Q: The target is uroporphyrin-III C-methyltransferase, or possibly one domain of it: MFKLKRIYEEPEEEDGYRVLVDRLWPRGVSKERANLDGWIKDIAPSNELRKWYNHELDKWPEFKTRYLNELNEKKDLLKQLKTMAKSHEKVTLLYSAKDEDHNNAVVLGELLNQPTKTVKTSISRIHGS

The starting minibinder is: QRREELERLLEALEEFLEYWSDEIFKQFKEGGKSGDKKAEKISFKLLDAIYDLYDDLLEELSQ

The predicted pose of the binder on its target:
Amino acid sequence: MFKLKRIYEEPEEEDGYRVLVDRLWPRGVSKERANLDGWIKDIAPSNELRKWYNHELDKWPEFKTRYLNELNEKKDLLKQLKTMAKSHEKVTLLYSAKDEDHNNAVVLGELLNQPTKTVKTSISRIHGS
Amino acid sequence: QRREELERLLEALEEFLEYWSDEIFKQFKEGGKSGDKKAEKISFKLLDAIYDLYDDLLEELSQ
């Protein structure tokens, strides 16, 4: 199971394995304060997609679709994260965006927490809905 | 024209953010044990300065 947390929130023991999933290092955060166990920057949205989205909420549905398409080409990185979750009881995906509901980590977390047999274009989630 | 020049500067600052994030990533990957903690600290300070300029420029362009 993957949890989400803003990197600016205080690290807690219950975070478990802390992994940054943004492409850019967050402003104003020292290495010590980040307290990262991992950084998988290449799983983040492409620079093109990040710049196009530019935190514009009306673009959120298309951002999700485009980011999921990019993630379909990053299966090795997705497997790396899933292996971390098997090796550590808790994995927390860290992100810097202010909008906690409409950011890359939300899309990534939803993908990682769905059953492995779920089709990406499915109408509804089979497991848990 | 002036607006287009500022937009090009914004793109250049984004490239610097990417570049220095990559440099920090290399240091993180090496465990920060390369023996030059002063250079590491300068890298973080430089990144923060670029973020500040980027935000100032964004605000200027939004007016």

A: All structures and binding effects here are computed predictions, not experimental findings.

Q: Should the first trial's binder swaps, Phe28→Ala + Asp48→Asn, go into affinity maturation?

A: They are optional; predicted binding is about the same, and the starting design remains the baseline. Ala28 gives up the ring's packing against target Lys31, Leu36, Gly38 and Trp39, while Asn48 keeps the hydrogen bond to the target's Gly28 backbone. The contacts don't explain why the lost packing goes unpunished.

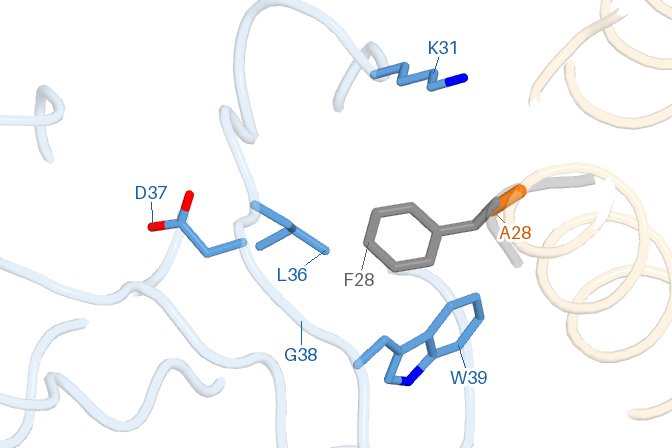
Phe28→Ala near target Lys31, Leu36, Gly38 and Trp39, with the old side chain gray, the new one orange and target residues blue. In every panel, a dashed line is a polar contact in that particular model; a bond that most other predictions lack is treated as absent in the text.

Q: Is Glu18→Asp + Leu47→Ile + Tyr51→Glu expected to enhance or reduce affinity?

A: It is expected to reduce it sharply, leaving no reliable bound structure. In the baseline, Glu18 pairs with target Arg50 and Lys51, Leu47 rests against target Trp25, and Tyr51 hydrogen-bonds to that tryptophan's backbone. Shorter reach, altered branching or the missing ring could each be responsible.

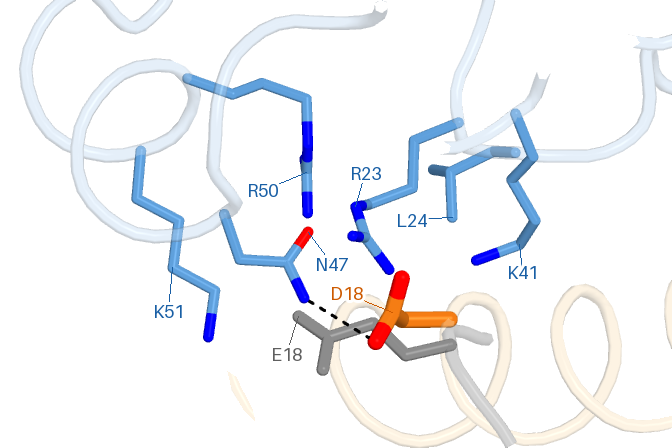
Glu18→Asp near target Leu24, Asn47, Arg50 and Lys51.

Q: Does Glu18→Val alone retain, exceed or fall short of the baseline's binding?

A: It falls short in the prediction. Valine cannot form the glutamate's salt bridges or its hydrogen bond to target Asn47. The binder docks differently, with Val18 against target Trp25 and Lys31, suggesting that those polar links help position the starting design.

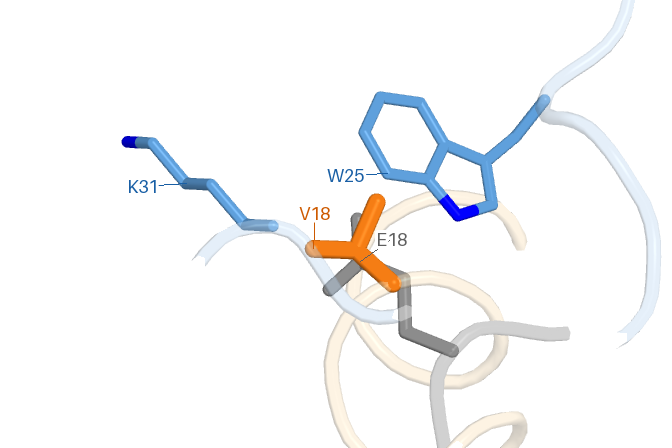
Glu18→Val near target Trp25 and Lys31, with the old binder overlaid on the new pose.

Q: Would Leu17→Tyr + Glu40→Phe bind more weakly or more strongly?

A: Far more weakly, the prediction says, and no dependable pose emerges. Leu17 normally packs against target Leu24, and Glu40 forms a salt bridge with target Lys31. Tyrosine may crowd the first site, and phenylalanine has no charge for the second.

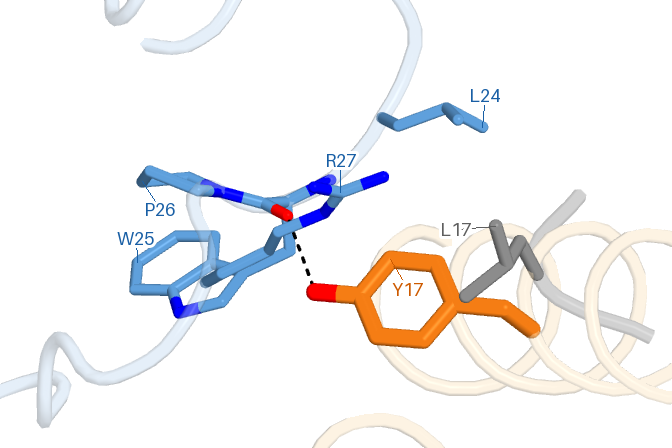
Leu17→Tyr near target Leu24, Trp25, Pro26 and Arg27.

Q: Is Ser21→Met + Phe28→Tyr a downgrade?

A: Yes, a predicted downgrade. Met21 spreads across target Leu24, Trp25 and Trp39 but loses serine's hydrogen bond to the Trp25 backbone. Tyr28 gains one to the target's Leu36 backbone. Meanwhile, binder Leu17 and Glu18 leave target Leu24, and Glu18 loses target Arg50, so the added bulk may displace the first helix.

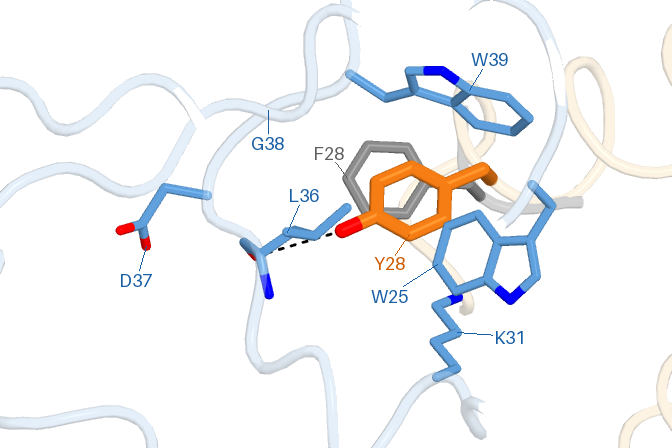
Phe28→Tyr near target Trp25, Lys31, Leu36 and Trp39.

Q: Should Ser21→Val + Glu40→Asp be carried forward?

A: No; predicted binding drops steeply, and the docking becomes uncertain. Valine lacks the hydroxyl that serine offers the target's Trp25 backbone, and aspartate may be too short to reach target Lys31. Their effects cannot be separated here.

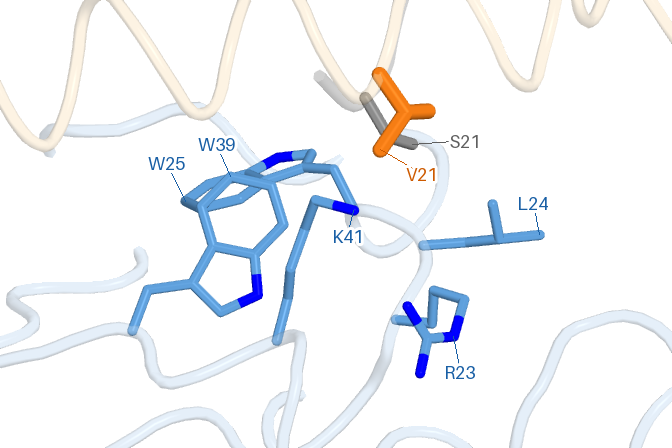
Ser21→Val near target Leu24, Trp25 and Trp39.

Q: What is Ile24→Met expected to do to affinity?

A: It is expected to enhance it, and this becomes the baseline. Isoleucine packs against target Trp25 and Trp39; methionine keeps Trp39 and trades Trp25 for Lys31. Binder Trp20 now meets target Trp25, although Glu18 slips off target Leu24. The longer, flexible side chain probably fits this surface better.

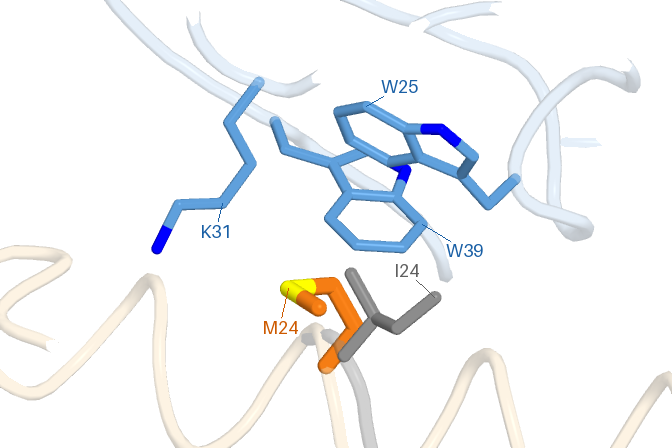
Ile24→Met near target Trp25, Lys31 and Trp39.

Q: Does Phe28→Met + Glu40→Arg match, exceed or fall short of that baseline?

A: Its modelled binding falls short. Met28 keeps target Trp39 but exchanges Leu36 and Gly38 for Trp25 and Lys31. Arg40 reverses the charge facing target Lys31 and finds no lasting partner, and binder Phe44 also loses that lysine. Repulsion is a plausible contributor.

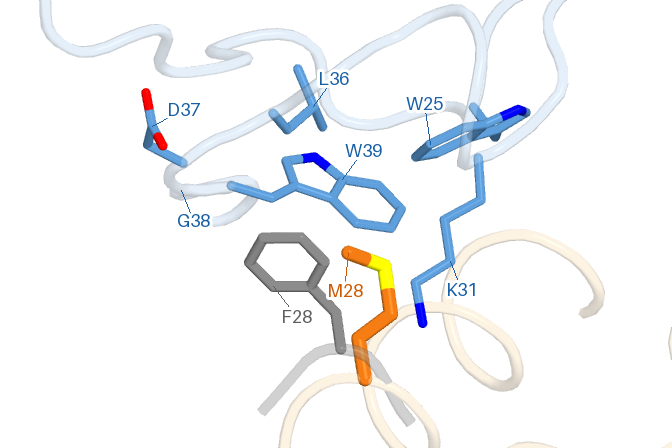
Phe28→Met near target Trp25, Lys31, Leu36 and Trp39.

Q: Would Glu40→Ala + Asp55→Pro weaken or strengthen binding?

A: It is predicted to weaken it greatly, with no trustworthy complex. The swaps remove acids that pair with target Lys31 and Arg27, respectively. Proline may also distort the binder's second helix, since it cannot donate a backbone hydrogen bond.

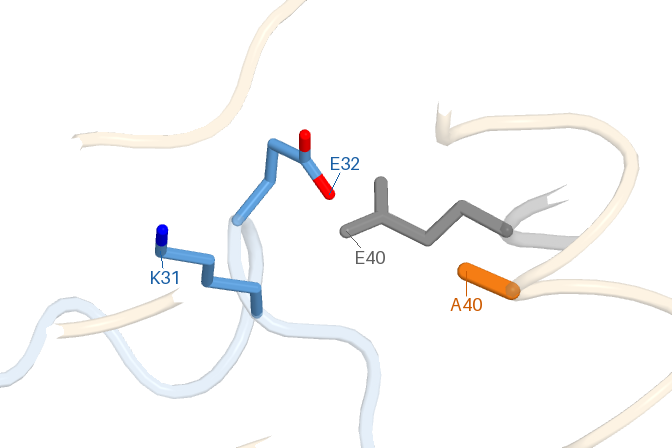
Glu40→Ala near target Lys31 and Glu32.

Q: Should Asp22→Ser count as a downgrade?

A: No, it is essentially a lateral move in the prediction, so the baseline stays. The salt bridge to target Lys41 dwindles to a glancing contact, while binder Glu18 regains target Leu24. That charge pair appears dispensable.

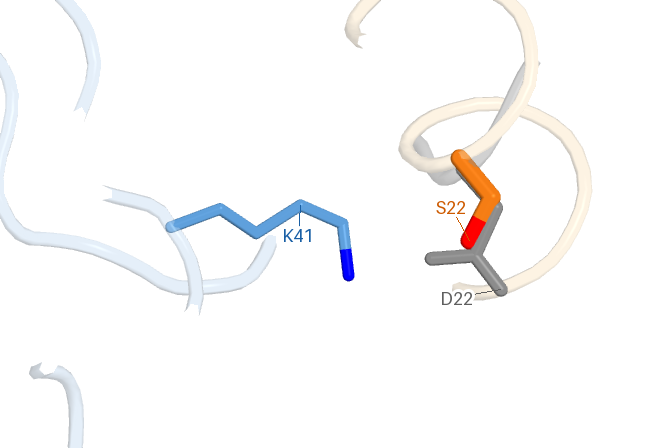
Asp22→Ser near target Lys41.

Q: Is Glu40→His + Asp55→Asn worth keeping?

A: No; it is predicted to undermine binding. His40 only brushes target Lys31, and Asn55 loses hold of target Arg27. Binder Met24 gains contact with target Trp25, but that apparently cannot replace the salt bridges.

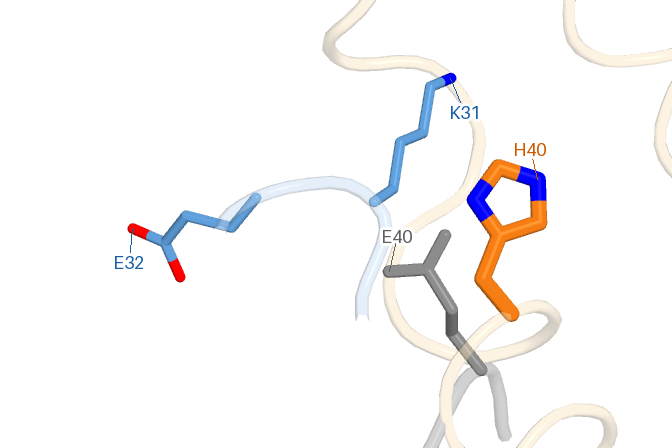
Glu40→His near target Lys31 and Glu32.

Q: Should we expect Leu17→Val to raise or lower affinity?

A: Expect it to be lower. Valine still touches target Leu24, and binder Glu18 returns there too, so the contacts alone don't explain the decline. Valine's smaller size and poorer fit within helices are possible reasons.

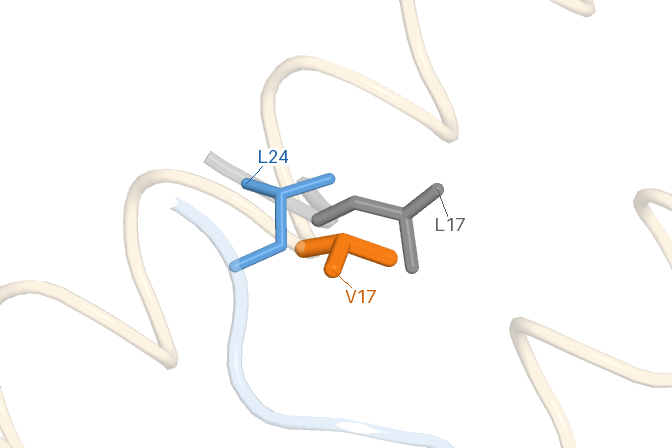
Leu17→Val near target Leu24.

Q: How does Phe25→His + Gly35→Lys compare with the baseline?

A: It exceeds the baseline's predicted binding and takes its place. His25 preserves the ring's packing against target Trp39 and Lys41 and adds a hydrogen bond to the Trp39 backbone. Binder Ser21 also gains target Trp39, and Gln27 hydrogen-bonds to target Lys31. Loop position 35 has no stable target contact before or after. Histidine is the likelier contributor, but neither swap is tested alone.

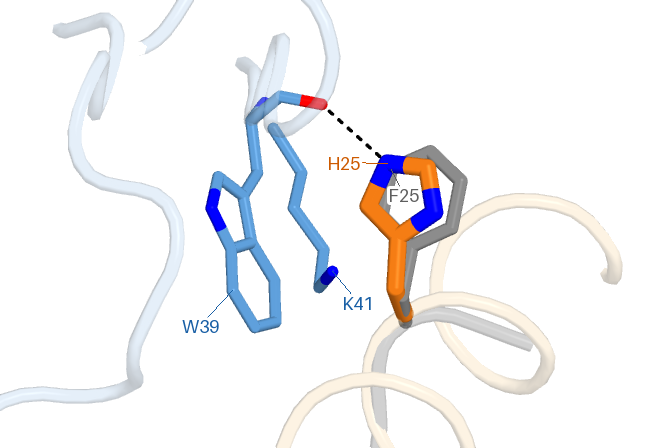
Phe25→His near target Trp39 and Lys41.

Q: Would Glu14→Asp + Glu18→Val + Asp48→Glu bind more weakly or more strongly?

A: More strongly, by prediction, making it the new baseline. Val18 packs against target Leu24, abandoning the glutamate's links to Asn47, Arg50 and Lys51. Asp14 moves its salt bridge from target Lys51 to Arg50, and binder Glu11 takes over Lys51. Glu48 keeps the bond to the target's Gly28 backbone and adds packing against Arg27.

Val18 alone is unfavorable in the starting design, so it may work here because other acids cover those positive charges. No single swap can take the credit.

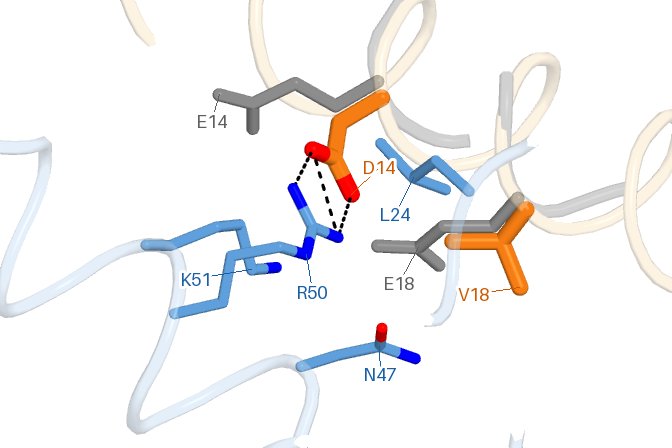
Glu18→Val + Glu14→Asp near target Leu24, Asn47, Arg50 and Lys51.

Q: Is Phe44→His a step down from there?

A: Yes, in modelled binding. Phenylalanine packs against target Trp25 and Lys31, whereas histidine keeps only Trp25. Binder Gln27 also loses its bond to Lys31, though Glu48 gains a salt bridge with target Arg27. This site seems to prefer the larger, nonpolar ring.

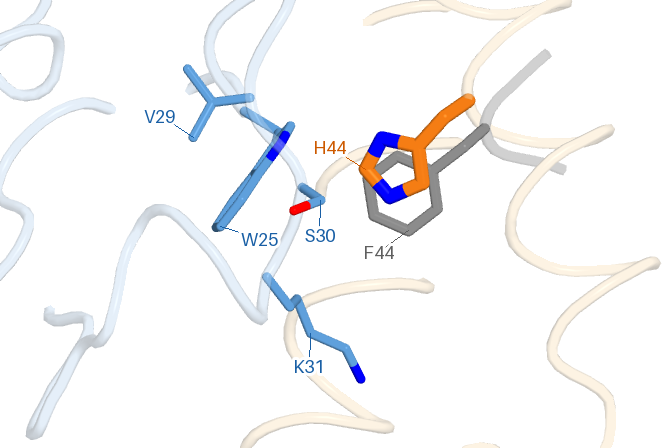
Phe44→His near target Trp25, Val29, Ser30 and Lys31.

Q: Should Phe44→His + Leu58→Lys go forward?

A: No; binding is predicted to suffer. Lys58 hydrogen-bonds to target Asn54, which leucine only grazes, and binder Glu48 again pairs with target Arg27. But His44 merely skims target Trp25, Val29 and Ser30, and the polar gains apparently don't repay the lost packing.

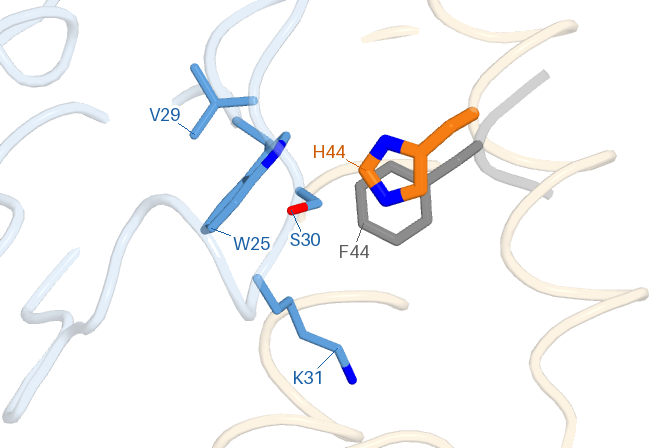
Phe44→His near target Trp25, Val29, Ser30 and Lys31.

Q: Is Glu40→Asp + Phe44→His expected to enhance or reduce affinity?

A: It is expected to reduce it severely. Asp40 loses target Lys31, His44 makes only faint contact with target Val29 and Ser30, and binder Leu47 comes away from target Trp25. The drop exceeds that for His44 alone, suggesting that glutamate's extra length matters, at least in this combination.

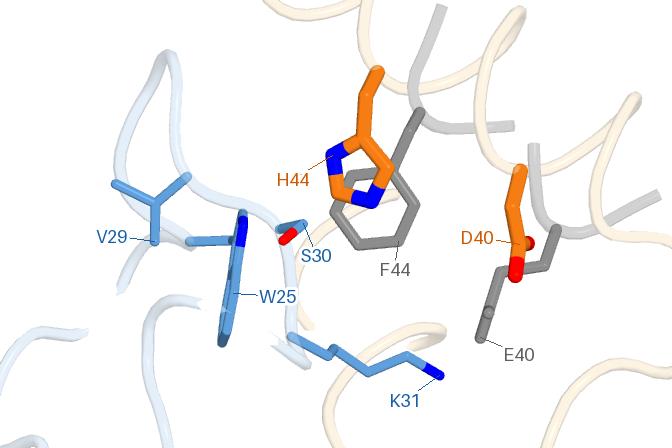
Phe44→His + Glu40→Asp near target Trp25, Val29, Ser30 and Lys31.

Q: Which design is best overall?

A: The one carrying Glu14→Asp + Glu18→Val + Ile24→Met + Phe25→His + Gly35→Lys + Asp48→Glu. It is predicted to bind far better than the start, with a confidently modelled interface.

Its sequence is: QRREELERLLEALDEFLVYWSDEMHKQFKEGGKSKDKKAEKISFKLLEAIYDLYDDLLEELSQ

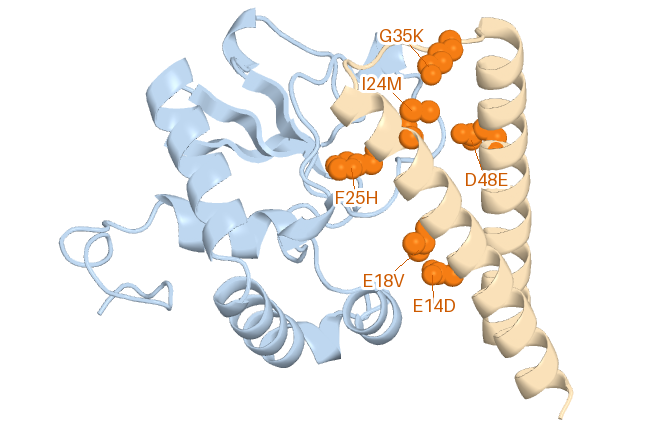
The final complex, with the target pale blue, the binder pale orange and side chains that differ from the start as orange spheres.

Q: What does this target want from a binder?

A: The predictions favor nonpolar packing around target Leu24, Trp25 and Trp39. On the binder, that means leucine at 17, flexible methionine at 24 and phenylalanine at 44, supported by Trp20 and Leu47. Binder Ser21, His25, Glu48 and Tyr51 supply hydrogen bonds to the target's backbone.

They also favor acids facing the target's positive charges: binder Glu40 for Lys31, Asp52 and Asp55 for Arg27, and Glu11 and Asp14 for Lys51 and Arg50. Valine at binder position 18 is favorable only alongside other swaps, while positions 22 and 28 show some tolerance.

Avoid valine at 17 and histidine at 44, each unfavorable alone. Be wary of proline in the second helix and of replacing Ser21 or Glu40: every such trial lowers predicted binding, though always with another swap present.